How a nanobody meets a methyltransferase DNA-binding domain, one edit at a time

The target here is a methylated-DNA-[protein]-cysteine S-methyltransferase DNA binding domain-containing protein from Bacteria candidate phyla, and the binder is a nanobody. Every structure and every outcome below is computed, not measured, so "better" and "worse" describe predicted binding only. Numbering runs straight along each chain as shown.

Target sequence: MNFYAQVYKITKKIPPGKVSTYGQIASLISSPRAAIMVGWALHLTKPQDKVPWQRVINSKGMISTTCLDHPKEQQAFLLRQEKVKVNEIDGNYFIDLTKYLWWPRA

Starting nanobody: QVQLVESGGGLVQAGGSLRLSCVVSGSVSDDFAIGWYRQAPGKQRELVAAIGDDRFILYVDSVKGRFTISKDNAKKTVYLQMNSLKPEDTADYFCNLVDPDSVEILVWGQGTQVTVSS

This is the structural model for those sequences.
């Protein structure tokens, strides 16, 4: 299974209303230094892939990546539809990881 | 402060080659990460290729086997070698700098135009 498929498979396991981090996903696929590659792989998602890319944020609890296909505002909107509280501070979006971080079976 | 300057764009016939450069000015760590994107007229900006350190390289399917991304840390430069160019590769090409820890886009370049004639 290639790197993209591993990222997408793990991301699909995140329950609605929970979030993961790029580093957590990288660790789960045994590539703990590949957080940035997880971010890029999620940047490639298309609607038909049914990957909940919106559920992945950085380790500060921040929506940190954006592109024209995956804007920060859309990520915040999608998470709010899942009943995740998204706070806006100085134009940045934050989620309380103590409340919303996904705890997969270790 | 960090700035990015793209160069190497131009007009080329289908089947031809171009090498784009993304030069980083300012202070960056040796593991700095660069993404190459393109935007065709009337379309959204899309990822093309990306490089972190020499083991973290990504290509989108449409360019695999034709494009090669590489990084020269001494020159703080990332190259995109584009071979077997097609008219659908016509676009403005942009690089951006990404913080490898926070996965945050820090800065975009101004872009360089690539036009592939049939």
């Amino acid at each position: 299974m290639n790197f993209y498929a591993q990222v997408y498979k793990i991301t699909k396991k995140i329950p609605p209303g929970k979030v993961s981090t790029y580093g957590q996903i990288a660790s789960l696929i045994s590539s703990p230094r590949a957080a940035i590659m997880v971010g890029w792989a999620l940047h490639l998602t298309k609607p038909q892939d049914k990957v909940p890319w919106q559920r992945v944020i950085n380790s500060k609890g921040m929506i940190s990546t954006t592109c024209l296909d995956h804007p920060k505002e859309q990520q915040a909107f999608l998470l709010r539809q899942e009943k995740v509280k998204v706070n806006e501070i100085d134009g940045n979006y934050f989620i309380d990881l103590t409340k919303y971080l996904w705890w997969p079976r270790a | 402060q960090v700035q990015l300057v793209e160069s190497g764009g131009g007009l080329v016939q289908a089947g031809g080659s171009l090498r784009l450069s993304c030069v980083v000015s300012g202070s960056v760590s040796d593991d700095f990460a660069i993404g190459w994107y393109r935007q065709a007229p009337g379309k959204q900006r899309e990822l093309v290729a990306a490089i972190g350190d020499d083991r973290f390289i990504l290509y989108v399917d449409s360019v695999k086997g034709r494009f090669t991304i590489s990084k020269d840390n001494a020159k703080k430069t990332v190259y995109l070698q584009m071979n077997s160019l097609k008219p659908e590769d016509t676009a403005d090409y942009f690089c951006n700098l990404v913080d490898p820890d926070s996965v945050e886009i820090l800065v975009w370049g101004q872009g360089t135009q690539v036009t592939v004639s049939s």

The starting design is modelled across a mostly nonpolar patch of target helix and the loops beside it. In its CDR3, Val103 sits among the target's Tyr22, Ala35, Ile36 and Thr65, while the backbone of Ser102 hydrogen-bonds to the target's Asn58 and Ser64. In CDR2, Phe56 lies against Ala34 and Met37 of the target, and Leu58 covers Tyr4, Trp40 and Leu44. Ala33 and Ala50 both touch Trp40. One awkward spot is Arg55, which sits near the target's Arg33, positive beside positive.

The first round is V103Q, in CDR3. Judged against the running best, which is still the starting design, V103Q is predicted to confer diminished binding to the target. Val103 fills a nonpolar spot between Tyr22, Ala35, Ile36 and Thr65, and its backbone hydrogen-bonds to Ser64. The model doesn't settle on a reliable position for Gln103, so its new contacts can't be read. A plausible reason is that a longer, polar side chain suits these surroundings poorly. Val103 stays.

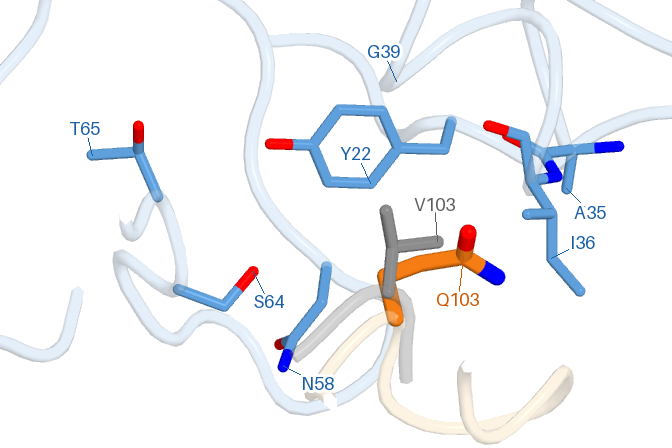
Close-up of V103Q, with the old side chain in gray, the new one in orange and target residues including Tyr22, Ala35, Ile36 and Ser64 in blue. In every panel, a dashed line is a polar contact in that particular model; the text counts only contacts that most of the models share.

Next door in CDR3, the second round is S102Q. The likely effect of S102Q is that binding gets much stronger, according to the prediction. Ser102 offers only backbone hydrogen bonds, to Asn58 and Ser64. Gln102 keeps the one to Asn58, and its side chain adds hydrogen bonds to the Ser59 side chain and to the backbones of Ser59 and Lys60, while also resting against Lys60. The gain probably comes from a side chain long and polar enough to use this loop. S102Q is carried forward.

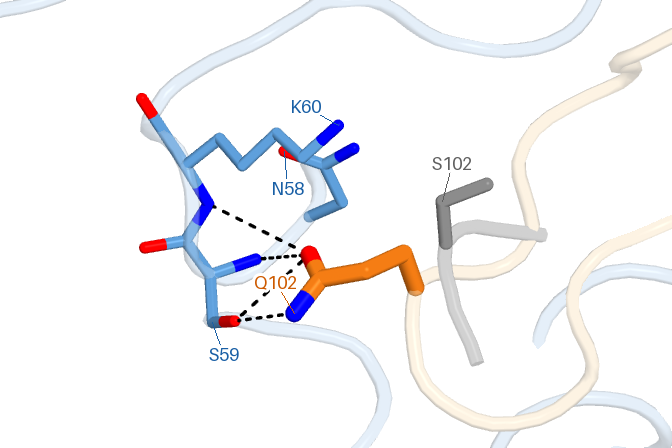
Close-up of S102Q beside the target's Asn58, Ser59 and Lys60.

The third round pairs two CDR3 edits, V98I and Q102F. Introduced into this binder together, they are a large predicted setback for binding. Ile98 keeps Val98's contact with Ile36 and adds Trp40. Phe102 still lies against Lys60 and keeps the backbone hydrogen bond to Asn58, but the side-chain hydrogen bonds to Ser59 and Lys60 are gone. That loss is a likely contributor, since Phe can't replace them, though the pair doesn't show how the blame divides. Both edits are dropped.

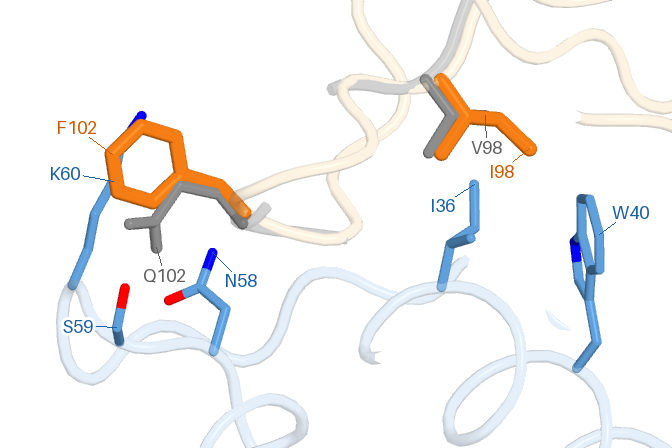
Close-up of V98I and Q102F, with the target's Ile36, Trp40, Asn58, Ser59 and Lys60.

Round four changes CDR2 and CDR3 at once, with F56E and E104R. Judged against the running best, F56E with E104R is predicted to confer greatly diminished binding to the target. Phe56 touches Ala34 and Met37; Glu56 keeps only Met37. Glu104 forms a salt bridge with the target's Lys60, and Arg104 gives that up, touching Met62 and Ser64 instead. Putting a positive charge near Lys60 may hurt, but the two edits can't be separated here. Neither is kept.

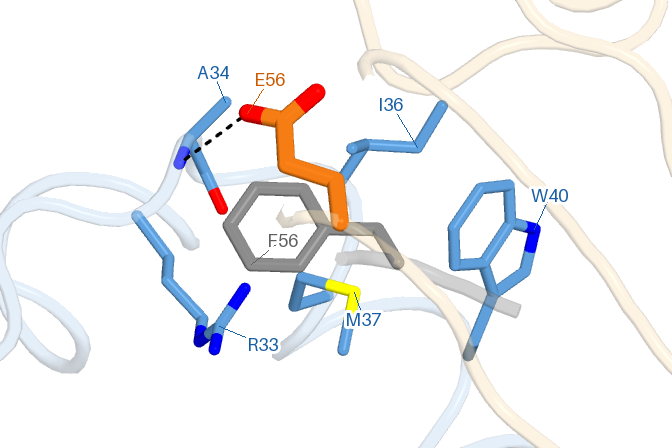
Close-up of F56E near the target's Arg33, Ala34, Met37 and Trp40.

Round five is another pair, G52Y in CDR2 and D101H in CDR3. The likely effect of G52Y with D101H is that binding gets stronger, by a plain predicted margin. Gly52 makes only slight contact with Trp40, whereas Tyr52 lies against Ile36. His101 stays at the edge of Ala35, much as Asp101 did. Nearby, Ala33 shifts its contact from Trp40 to Ile36. The clearest new contact is Tyr52's, which may help by covering nonpolar surface, but neither edit is tested alone. Both are carried forward.

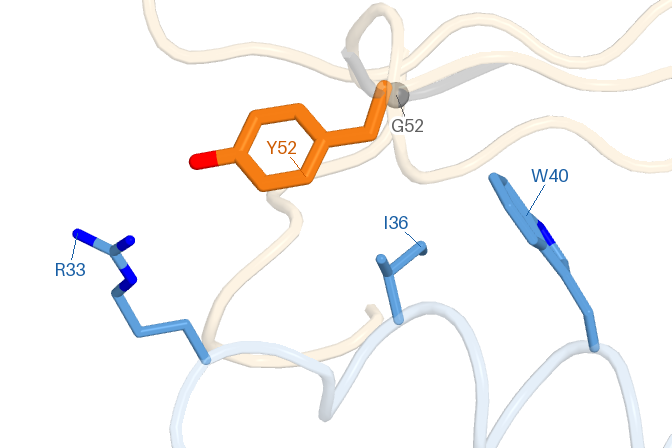
Close-up of G52Y beside the target's Arg33, Ile36 and Trp40.

Round six combines I51M in CDR2 with V103M in CDR3. Introduced into this binder, the pair is a large predicted setback for binding. Met51 has the same marginal contact with Trp40 as Ile51. Met103 keeps Tyr22, Ile36 and the backbone hydrogen bond to Ser64, but trades Ala35 for Gly39, and neighboring Glu104 loses its contact with Ser64. Met is nonpolar too, so polarity isn't the issue; its longer shape may fit less well. The running best is unchanged.

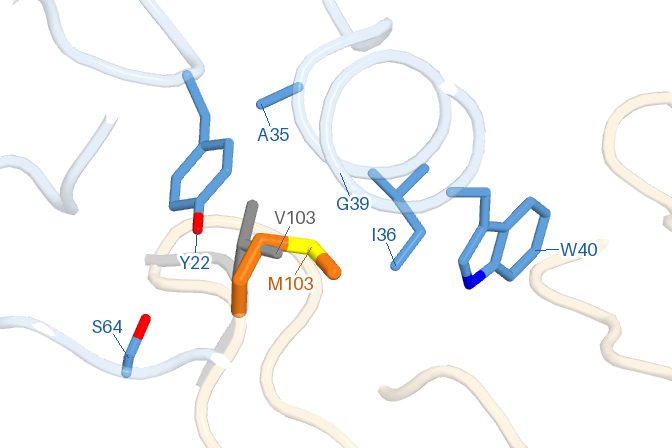
Close-up of V103M among the target's Tyr22, Ala35, Ile36, Gly39, Trp40 and Ser64.

Round seven is A33F, in CDR1. Judged against the running best, A33F is predicted to confer greatly diminished binding to the target. Ala33 touches Ile36, and Phe33 reaches both Ile36 and Trp40, so the edited residue itself gains contact. Around it, though, Tyr52 loses Ile36 and Phe56 loses Ala34. The large ring probably crowds its neighbors out of their places. Ala33 stays.

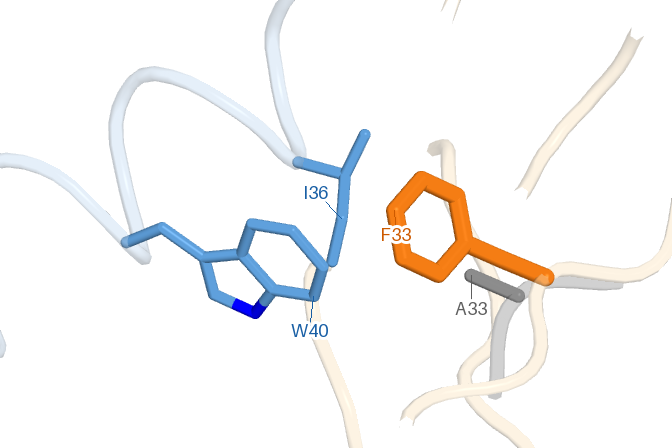
Close-up of A33F beside the target's Ile36 and Trp40.

Round eight is P100Y, in CDR3. The likely effect of P100Y is that binding gets much weaker in the prediction. Pro100 touches Ile36 and shares a backbone-to-backbone hydrogen bond with it. Tyr100 still touches Ile36 and gains Arg33, including a side-chain hydrogen bond to that residue's backbone, but the original backbone hydrogen bond disappears. Gln102 also loses its hydrogen bond to the backbone of Ser59. Those losses seem to outweigh the new contacts, so Pro100 stays.

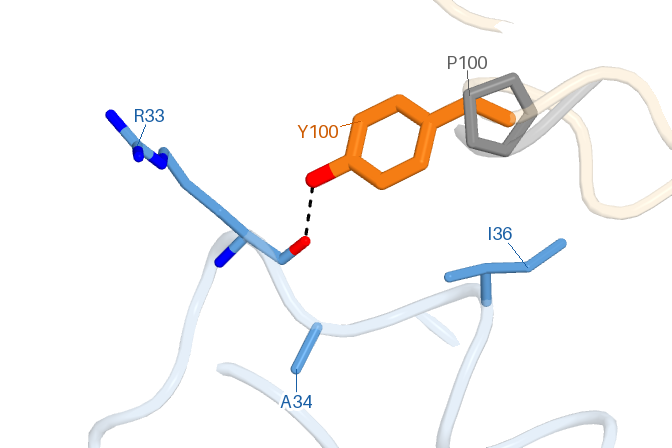
Close-up of P100Y near the target's Arg33, Ala34 and Ile36.

Round nine is A50V, in CDR2. Introduced into this binder, A50V is a predicted setback for binding. Ala50 sits against the target's Trp40, and so does Val50. Nothing else in the listed contacts changes, so they don't explain the result. The running best keeps Ala50.

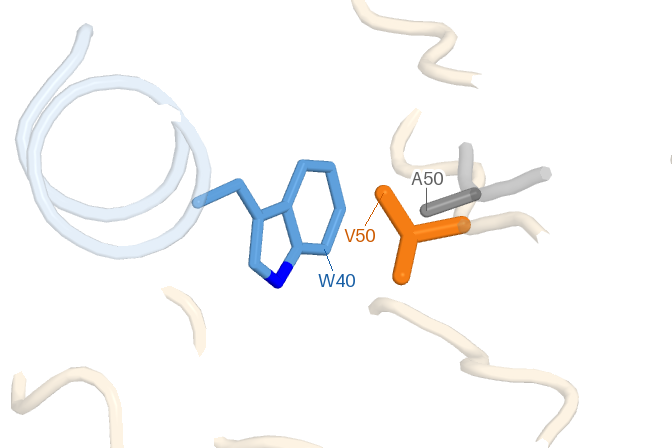
Close-up of A50V against the target's Trp40.

Round ten returns to that position with A50N, alongside R55Y, also in CDR2. Judged against the running best, A50N with R55Y is predicted to confer diminished binding to the target. Asn50 still sits against Trp40. Tyr55 removes the like charge near the target's Arg33 but finds no steady contact of its own. Losing that repulsion evidently isn't enough to lift the pair, and the contacts don't say which edit costs more. Neither is adopted.

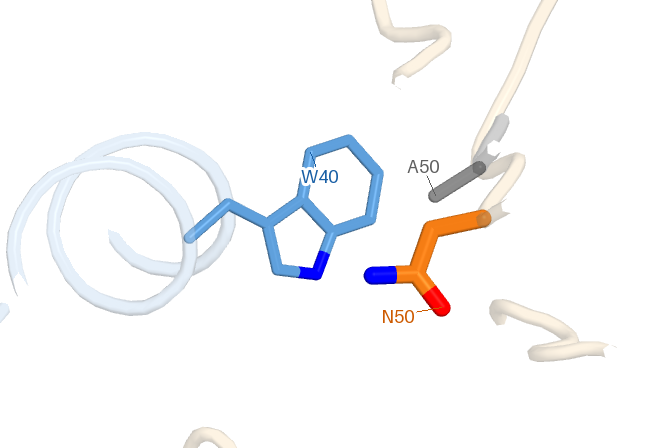
Close-up of A50N against the target's Trp40.

Round eleven is Q102S, which puts the original serine back into the improved CDR3. The likely effect of Q102S is that binding gets weaker, again as a prediction. Gln102's hydrogen bonds to Asn58, Ser59 and Lys60 all go, leaving Ser102 only marginally near Tyr22, Asn58 and Ser64. Some contacts appear elsewhere, including Ala33 on Trp40 and Leu47 on Leu44, without making up the difference. Serine is probably too short to reach what Gln reaches. Gln102 stays.

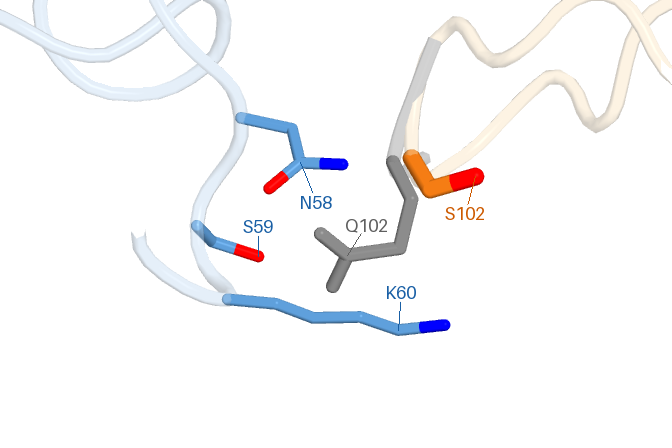
Close-up of Q102S beside the target's Asn58, Ser59 and Lys60.

Round twelve is V103S, in CDR3. Introduced into this binder, V103S is a large predicted setback for binding. Val103 is in contact with Tyr22, Ala35 and Ile36, with its backbone bonded to Ser64. Ser103 has no dependable modelled position, so what replaces those contacts is unknown. A small, polar side chain likely fills this nonpolar spot badly. Val103 stays.

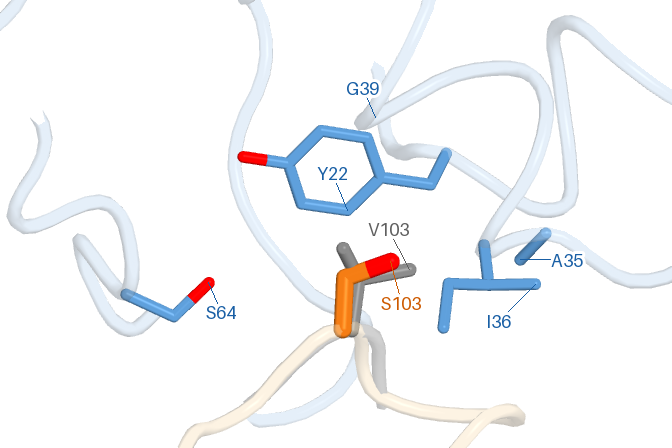
Close-up of V103S among the target's Tyr22, Ala35, Ile36, Gly39 and Ser64.

Round thirteen pairs I51P in CDR2 with V103L in CDR3. Judged against the running best, I51P with V103L is predicted to confer greatly diminished binding to the target. Ile51 makes only marginal contact with Trp40, while Val103 is well surrounded. Neither Pro51 nor Leu103 is placed with confidence, so the contacts can't explain the drop or divide it between the edits. Both are rejected.

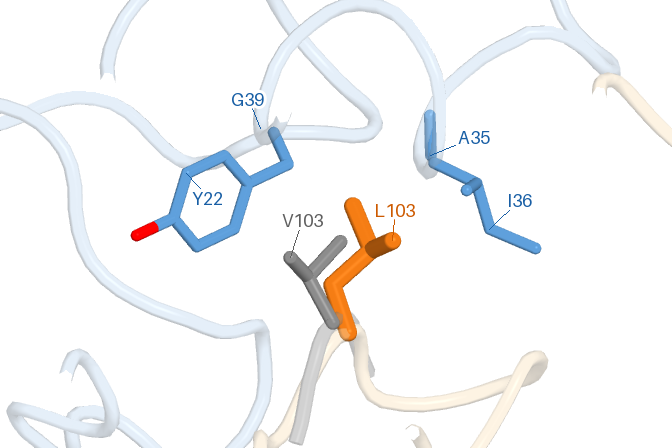
Close-up of V103L among the target's Tyr22, Ala35, Ile36 and Gly39.

Round fourteen is E104H, in CDR3. The likely effect of E104H is that binding gets neither stronger nor weaker, as far as the prediction can tell. Glu104 has its salt bridge with Lys60 and touches Ser64. His104 loses the salt bridge, keeps Ser64 and adds Met62, while Ala33 picks up Trp40. The new contacts may offset the lost charge pairing. With no clear advantage, the edit isn't carried forward.

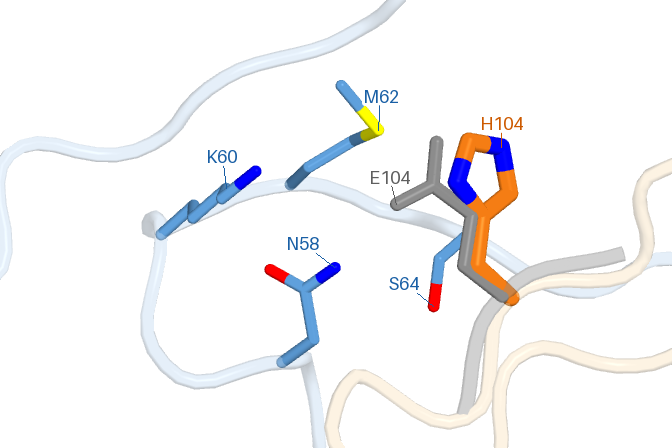
Close-up of E104H near the target's Asn58, Lys60, Met62 and Ser64.

Round fifteen is V103A, in CDR3. Introduced into this binder, V103A is a large predicted setback for binding. Ala103 keeps Tyr22 and the backbone hydrogen bond to Ser64 but loses Ala35 and Ile36. Ala33 also leaves Ile36, and Gln102 loses its backbone hydrogen bond to Asn58. Alanine is nonpolar but probably too small to fill the space. Val103 stays.

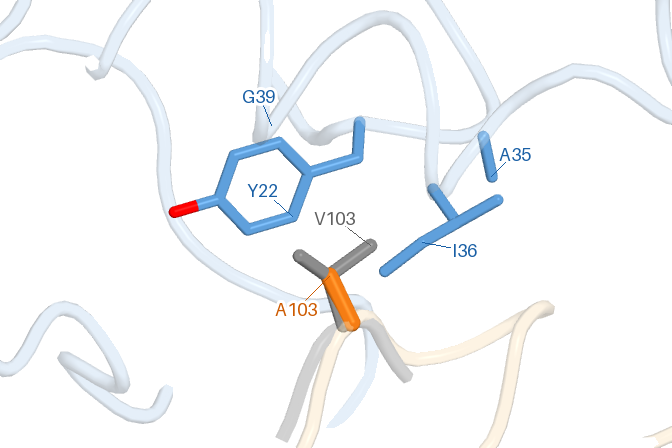
Close-up of V103A among the target's Tyr22, Ala35, Ile36 and Gly39.

Round sixteen is F56R, in CDR2. Judged against the running best, F56R is predicted to confer improved binding to the target, by a plain margin. Phe56 touches Arg33, Ala34 and Met37. Arg56 keeps Met37, adds Trp40, and its side chain hydrogen-bonds to the backbone of Arg33. Ala33 and Pro100 lose their packing on Ile36, so there is a cost. The long side chain's mix of hydrogen bonding and packing may outweigh it. F56R is carried forward.

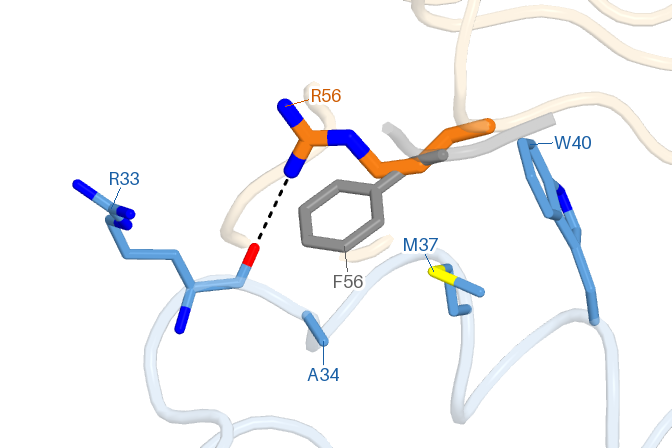
Close-up of F56R beside the target's Arg33, Ala34, Met37 and Trp40.

That makes the overall best the starting nanobody plus S102Q, G52Y, D101H and F56R, predicted to bind far better than the start.

Final nanobody: QVQLVESGGGLVQAGGSLRLSCVVSGSVSDDFAIGWYRQAPGKQRELVAAIYDDRRILYVDSVKGRFTISKDNAKKTVYLQMNSLKPEDTADYFCNLVDPHQVEILVWGQGTQVTVSS

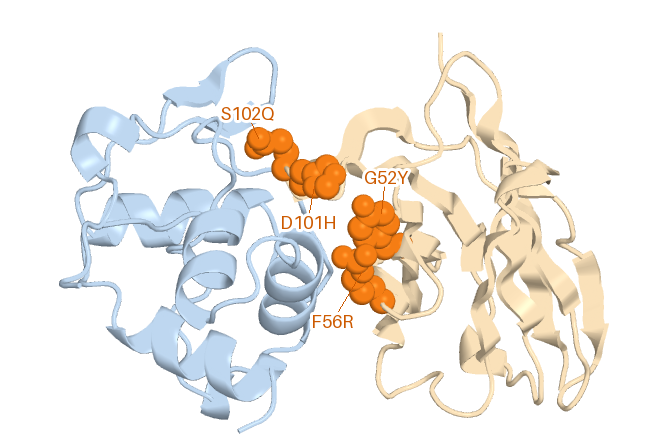
The whole final complex, with the target in pale blue, the binder in pale orange and the side chains that differ from the start as orange spheres.

So what does this target want from a binder? The predictions most consistently favor valine at 103, the nonpolar plug against Tyr22, Ala35 and Ile36. Gln, Ser and Ala all do worse there, as do the pairs containing Met or Leu, so I'd avoid polar, smaller or longer replacements. At 102, they favor a side chain that can hydrogen-bond along Asn58, Ser59 and Lys60; Gln does this, while Ser falls short and Phe fares badly in a pair.

At 56, Arg is favored for its reach to Arg33's backbone, Met37 and Trp40, while Glu did poorly alongside another edit. Tyr52 looks useful against Ile36, though it arrived with His101. Keep Ala33 and Ala50 small near Trp40, and keep Pro100 for its backbone bond to Ile36. Position 104 tolerates Glu or His facing Lys60, Met62 and Ser64; Arg there is suspect but untested alone. The broader lesson is that a bigger side chain or an extra contact helps only if its neighbors can keep theirs.